# Antibody mutations against an ArsR-type helix-turn-helix protein

A tyrosine sits between lysines on a helix of the target, an HTH arsR-type domain-containing protein from the Terrabacteria group. The binder facing it is an antibody Fv, with its heavy chain (HC) and light chain (LC) each numbered sequentially. All structures and binding changes here are computed, not measured.

Target: MEVIKSSPNGTEEEQFEFYEQIFNALADKIRLKILHSIRQSDSKSLCVCDLEELLALKQSKLSYHLKKLVDANILIAEKHGTWNYYKINEQQIQVVLNEDTCCKIL

Starting design: VH: EVQLVQSGAEVKKPGSSVKVSCKASGGTFIRHIISWVRQAPGQGLEWMGVIQPAFSFTNYAQKFQGRVTITADESTSTAYMELSSLRSEDTAVYYCARGESSDLSAEYWGQGTLVTVSS VL: NFMLTQPHSVSESPGKTVTISCTRSSGSITDSYVQWYQQRPGSAPTTVIYEDTNRPSGVPDRFSGSIDSSSNSASLTISGLKTEDEADYYCQSDDYTNVSFVFGGGTKLTVL

Computed backbone of the complex, before any changes:
Amino acid sequence: MEVIKSSPNGTEEEQFEFYEQIFNALADKIRLKILHSIRQSDSKSLCVCDLEELLALKQSKLSYHLKKLVDANILIAEKHGTWNYYKINEQQIQVVLNEDTCCKIL
Amino acid sequence: EVQLVQSGAEVKKPGSSVKVSCKASGGTFIRHIISWVRQAPGQGLEWMGVIQPAFSFTNYAQKFQGRVTITADESTSTAYMELSSLRSEDTAVYYCARGESSDLSAEYWGQGTLVTVSS
Amino acid sequence: NFMLTQPHSVSESPGKTVTISCTRSSGSITDSYVQWYQQRPGSAPTTVIYEDTNRPSGVPDRFSGSIDSSSNSASLTISGLKTEDEADYYCQSDDYTNVSFVFGGGTKLTVL
């Protein structure tokens, strides 16, 4: 599954699919905790190793959830040396925080 | 309490197909990962595949790729496993299993469905 | 993908302690969680250990799980062995990379 891009001008059905993908990626306690941990960090950017320690989760399970968030364009993975760091895509989060846009789904 | 209730035993001829159902109660169905596992007589547990309805995602063990189809019906909270081109070695008890939330574990098991493939 | 290897059978007398091993073929045993299932004849499996060391409610504390990174293995230990512990035992590990389950081949425990 490719990273979700900014909502394009599309059919109503395509708009529903766009928001469904974002909300499905957010509808999980672990993924919400990942976002919270990154936002609470001083750098606003954490590697998988930082998240393993903070969340007491094993690498394979954490990597799975990070991929779900990256594929939904909620996290941005940035390579620093040999390691990936993850930060919140604030533009994408602001799309979700716009409740008026979300009401078209109901 | 989570319960997984499977359809009843079936007897099938070689070359036919079988579709086993697994109805879940309790909890939110769409966000859970449902796995299918079989056990041939006197043999160990064999993972067949998984469905994660929230992401429209399925994945199958290499051995069953092309013969197995796993689906889900959210409105009835029921998962299905269909195995085609049956052979005698497909005689087994078929289980559905579910973890908590989006967890890849088998904390809850269905009662099992015996599928017998005989000529 | 990786494999999990268990001994085919183990046996021990009531009251004694038995340990069942589960060795991972590639990658580290510590990368994923390990579960243990008990299966009595004619019954579906039930969980006795989840996430390496935790016992579900109702599972006696004489069942314990452990991880040994140096031997790349997990172990199920049953102390104070009782005749009702006679069953098949399976280890299982999560393969989140491939979104799949990996089962060990199973171990038949005989209580003599």

Each round mutates the parent, meaning the best design so far.

## Round 1

HC D103, in CDR-H3, forms a salt bridge with target K61. What does D to S at position 103 do?

Prediction: The variant is expected to be a far weaker binder and is dropped. It cannot be placed reliably on the target, plausibly because neutral serine cannot replace the charge pair.

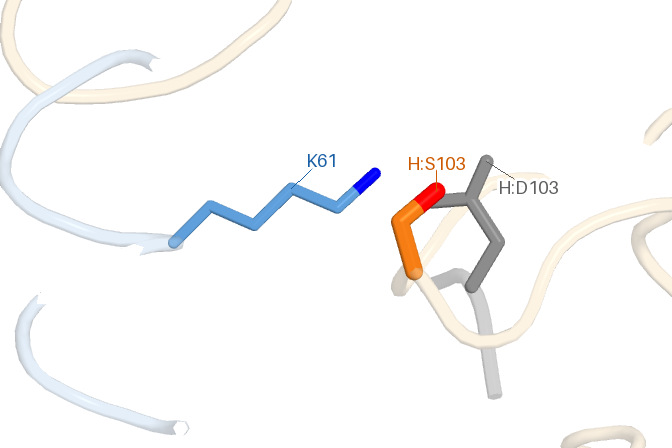
HC D to S at position 103, overlaid on the parent's pose near target K61, with the old side chain gray, the new orange and target residues blue. Throughout, dashed lines are the polar contacts of just the one model drawn; the text follows the consensus of the predictions, so the two can differ.

## Round 2

HC A54, in CDR-H2, rests against target N24 and makes a backbone hydrogen bond to it. How does A to L at position 54 fare?

Prediction: A much weaker binder is expected, so the parent stays. No dependable binding arrangement emerges. A branched, greasy side chain may sit poorly beside the polar asparagine.

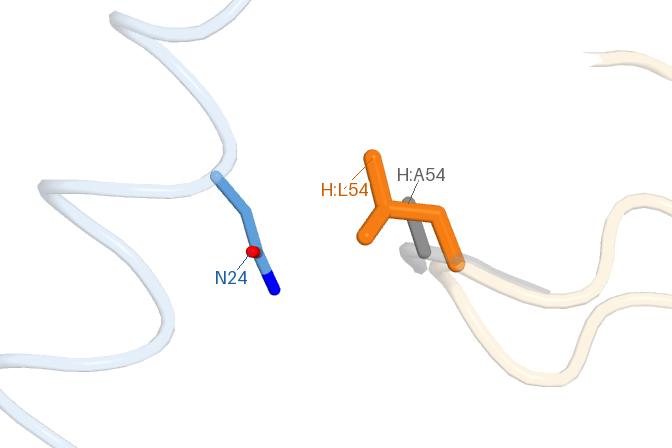
HC A to L at position 54, beside target N24.

## Round 3

What about A to Q at position 54, replacing the same HC alanine against target N24?

Prediction: Expected binding is about the same, and alanine stays. Glutamine preserves both the backbone bond and the packing, suggesting that leucine's problem is shape or polarity more than size.

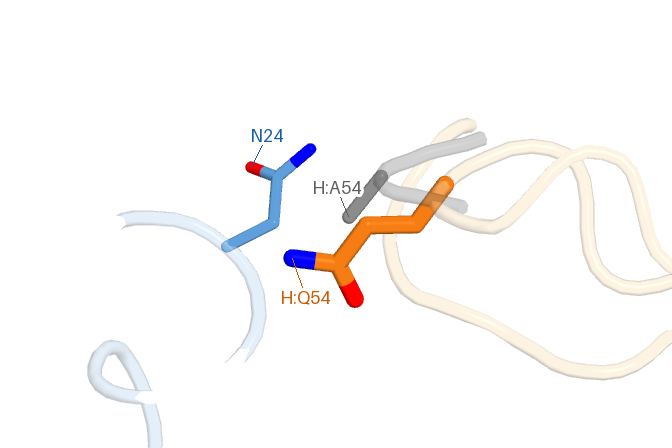
HC A to Q at position 54, beside target N24.

## Round 4

LC S32, in CDR-L1, makes a backbone hydrogen bond to target K58. What follows from S to D at position 32?

Prediction: This variant is expected to be a stronger binder and becomes the parent. Aspartate keeps that bond and adds one to target S60. Its negative charge probably also suits the nearby lysines.

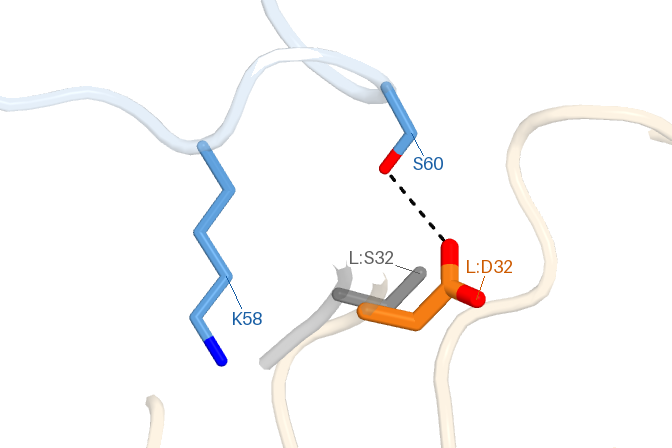
LC S to D at position 32, with target K58 and S60.

## Round 5

In the new parent, HC D103 lies near the similarly charged target D28. What happens with D to R at position 103?

Prediction: Far weaker binding is expected, and aspartate is retained. The variant has no trustworthy modelled position. Although arginine could in principle pair with target D28, the losses with both serine and arginine suggest that an acid near target K61 matters more.

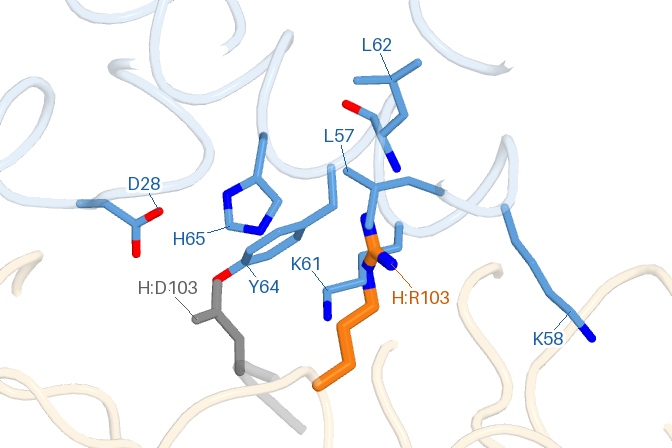
HC D to R at position 103, overlaid on the parent's pose among target residues including D28, K58 and K61.

## Round 6

HC R31, in CDR-H1, lies against target A27. How does R to S at position 31 compare?

Prediction: Expected binding hardly moves, and the parent stands. The short serine only grazes target A27, so that contact seems to contribute little.

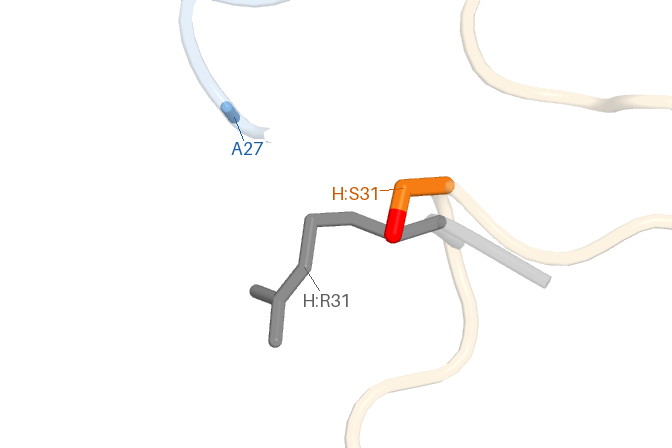
HC R to S at position 31, near target A27.

## Round 7

LC D52, in CDR-L2, forms a salt bridge with target K58. What comes of D to A at position 52?

Prediction: The result is expected to be a much weaker binder and is set aside. Its placement on the target is uncertain. Alanine offers the lysine no opposing charge, which likely removes an anchor.

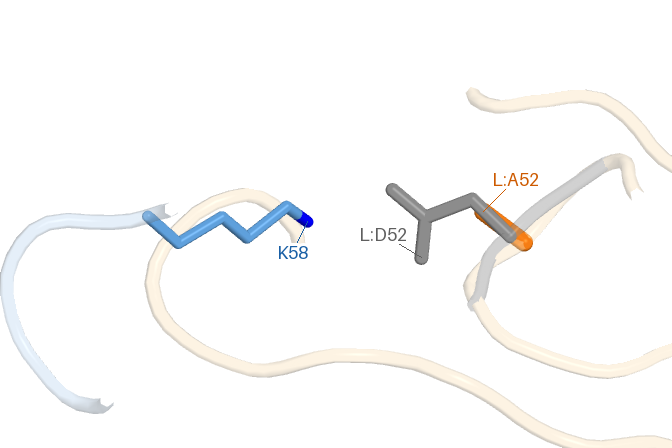
LC D to A at position 52, overlaid on the parent's pose near target K58.

## Round 8

HC Q52, in CDR-H2, hydrogen-bonds to target Y64. What is the effect of Q to E at position 52?

Prediction: A stronger binder is expected, and the mutation carries forward. Glutamate keeps the hydrogen bond, settles against the tyrosine and forms a salt bridge with target K68. Since the two side chains are nearly the same shape, the added charge is the likely cause.

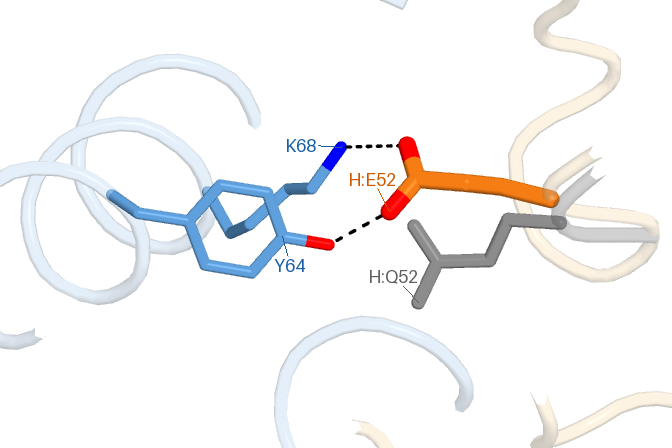
HC Q to E at position 52, with target Y64 and K68.

## Round 9

HC R31 still leans on target A27. What does R to K at position 31 bring?

Prediction: The variant is expected to bind much like the parent, which is kept. Lysine retains the charge but only brushes target A27. As with serine, loosening this contact appears to cost little.

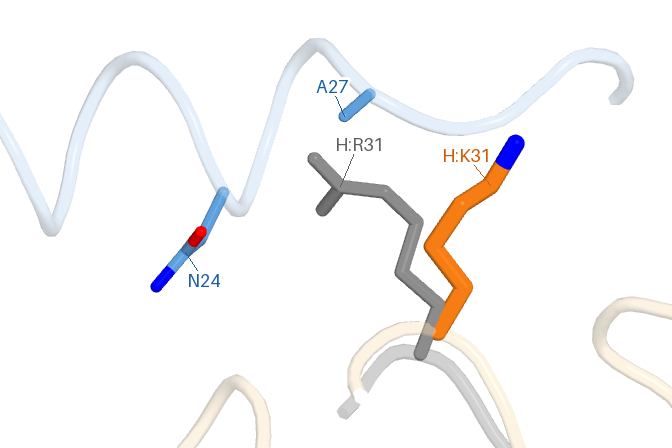
HC R to K at position 31, with target N24 and A27.

## Round 10

LC F101, in CDR-L3, has no consistent contact with the target. How does F to L at position 101 turn out?

Prediction: It is expected to give a stronger binder, which becomes the parent. Leucine makes no lasting target contact either, so contacts do not explain the gain. An indirect effect on loop packing is possible.

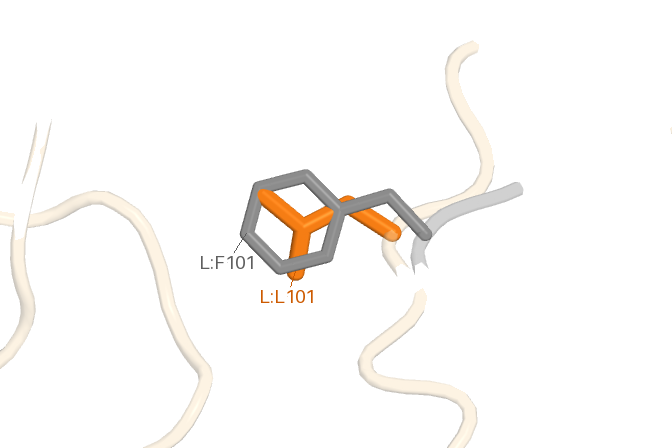
LC F to L at position 101, with no target residue close enough to draw.

## Round 11

HC I33, in CDR-H1, just reaches target Y64. What happens with I to Y at position 33?

Prediction: This is expected to be a weaker binder, so isoleucine stays. The new tyrosine presses against target Y64 and hydrogen-bonds to it, but packing is lost between HC E52 and target Y64, and between HC A54 and target N24. The larger ring may gain its contacts by displacing CDR-H2.

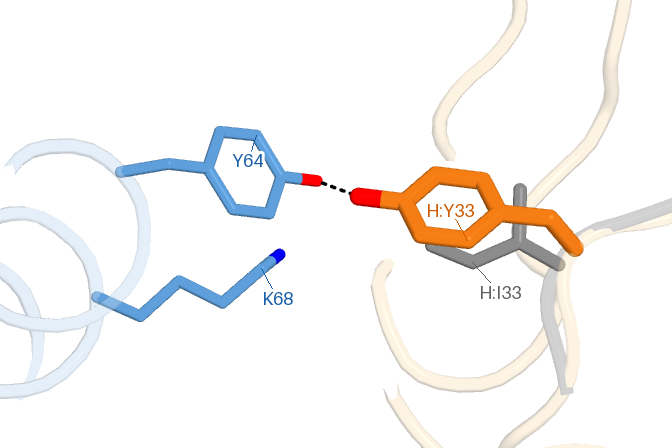
HC I to Y at position 33, with target Y64 and K68.

## Round 12

LC D31, in CDR-L1, makes a backbone hydrogen bond to target S60. Where does D to Q at position 31 lead?

Prediction: No clear change in binding is expected, and the parent remains. Glutamine makes the same bond, presumably because a backbone contact depends little on the side chain.

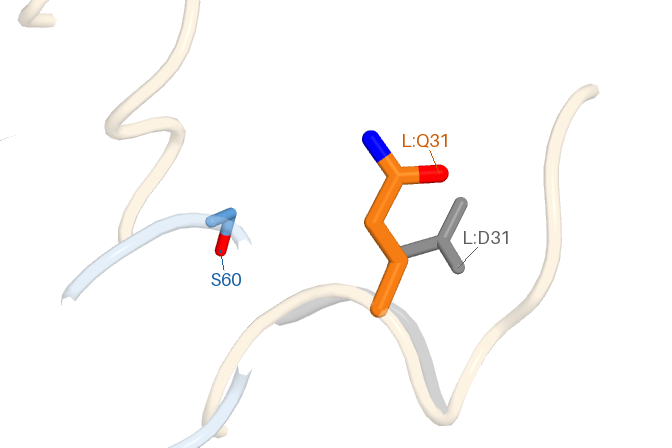
LC D to Q at position 31, beside target S60.

## Round 13

HC E52 meets target Y64 through packing and a hydrogen bond, and target K68 through a salt bridge. What does E to W at position 52 do?

Prediction: A far weaker binder is expected, and glutamate is kept. Tryptophan lies against both residues but makes neither polar interaction. Bulk apparently cannot replace the hydrogen bond that glutamine and glutamate share, or glutamate's charge.

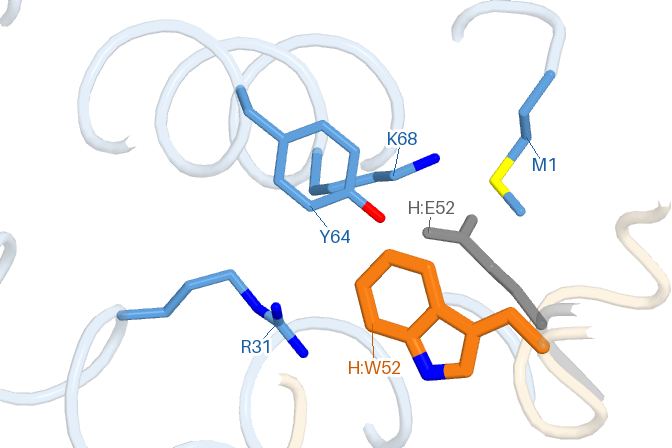
HC E to W at position 52, with target M1, R31, Y64 and K68.

## Round 14

LC I29, in CDR-L1, has only glancing contact with target K58. How does I to V at position 29 fare?

Prediction: Expected binding stays level, so the parent is unchanged. Valine touches the lysine just as lightly, and the missing methyl group seems unimportant.

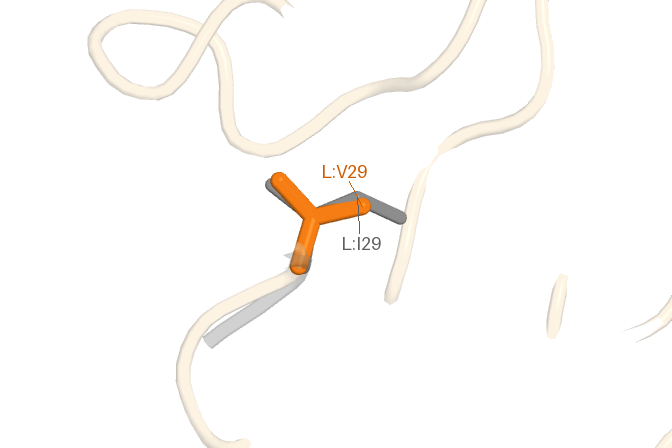
LC I to V at position 29, with no target residue close enough to draw.

## Round 15

HC I33 sits at the edge of target Y64. What about I to L at position 33?

Prediction: The variant is expected to be a comparable binder and is not adopted. Leucine also skims target Y64, while HC E52 loses its packing there. That loss alone seems tolerable, so tyrosine's penalty at this position probably involves wider disruption.

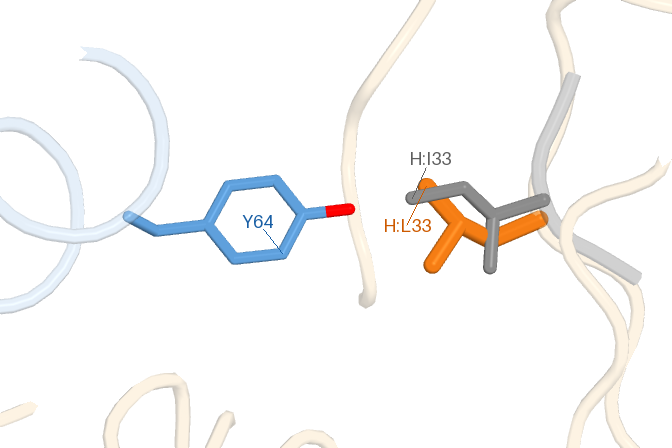
HC I to L at position 33, near target Y64.

## Round 16

LC Y96, in CDR-L3, lies across target S60, K61 and Y64. What results from Y to G at position 96?

Prediction: A weaker binder is expected, and tyrosine stays. Glycine keeps only faint contact with target S60 and Y64. Removing the ring likely uncovers this face of the helix and may loosen the loop.

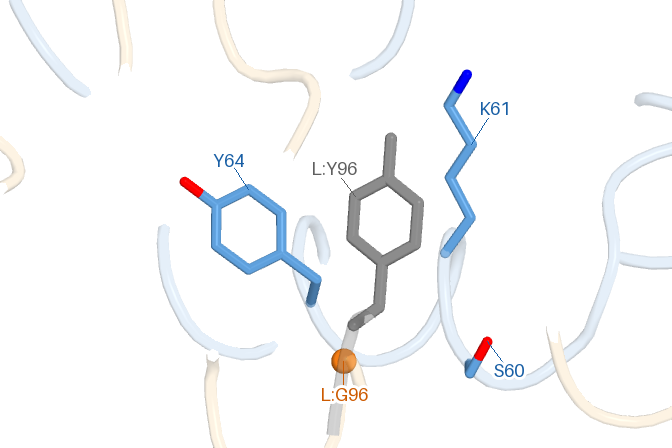
LC Y to G at position 96, with target S60, K61 and Y64.

## Which design ranks highest?

The round 10 design does, combining LC S to D at position 32, HC Q to E at position 52 and LC F to L at position 101. It is expected to be a far stronger binder than the start, though confidence in its modelled interface is moderate.

Final design: VH: EVQLVQSGAEVKKPGSSVKVSCKASGGTFIRHIISWVRQAPGQGLEWMGVIEPAFSFTNYAQKFQGRVTITADESTSTAYMELSSLRSEDTAVYYCARGESSDLSAEYWGQGTLVTVSS VL: NFMLTQPHSVSESPGKTVTISCTRSSGSITDDYVQWYQQRPGSAPTTVIYEDTNRPSGVPDRFSGSIDSSSNSASLTISGLKTEDEADYYCQSDDYTNVSLVFGGGTKLTVL

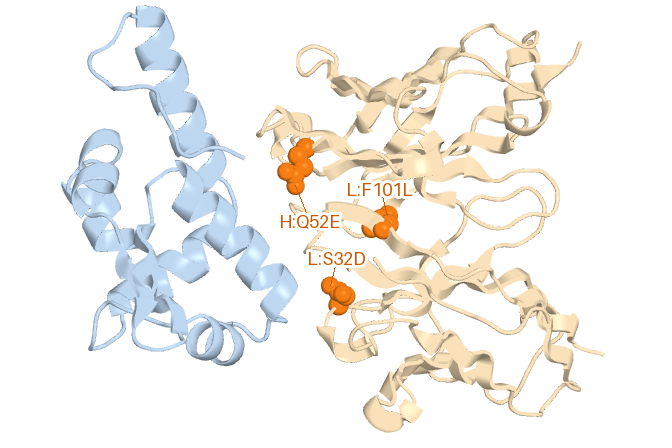
The final complex, with the target pale blue, the binder pale orange and side chains that differ from the start as orange spheres.

## What does this target want from a binder?

The predictions favor acids facing the target's lysines: LC D52 for K58, HC D103 for K61 and HC E52 for K68. They also favor LC D32 as a hydrogen-bond partner for target S60, and the ring of LC Y96 across the helix. LC E51 adds a salt bridge to target K61, and LC Y33 and HC F55 add aromatic packing, though none of these three is varied. Leucine is preferred to phenylalanine at LC position 101 for unclear reasons, while HC position 31 and LC positions 29 and 31 tolerate the substitutions tried.

The predictions disfavor removing or reversing the lysine-paired charges, stripping the ring from LC position 96, and placing leucine at HC position 54. They also argue against large aromatics at HC positions 33 and 52, where a ring touches the target at the apparent expense of existing interactions.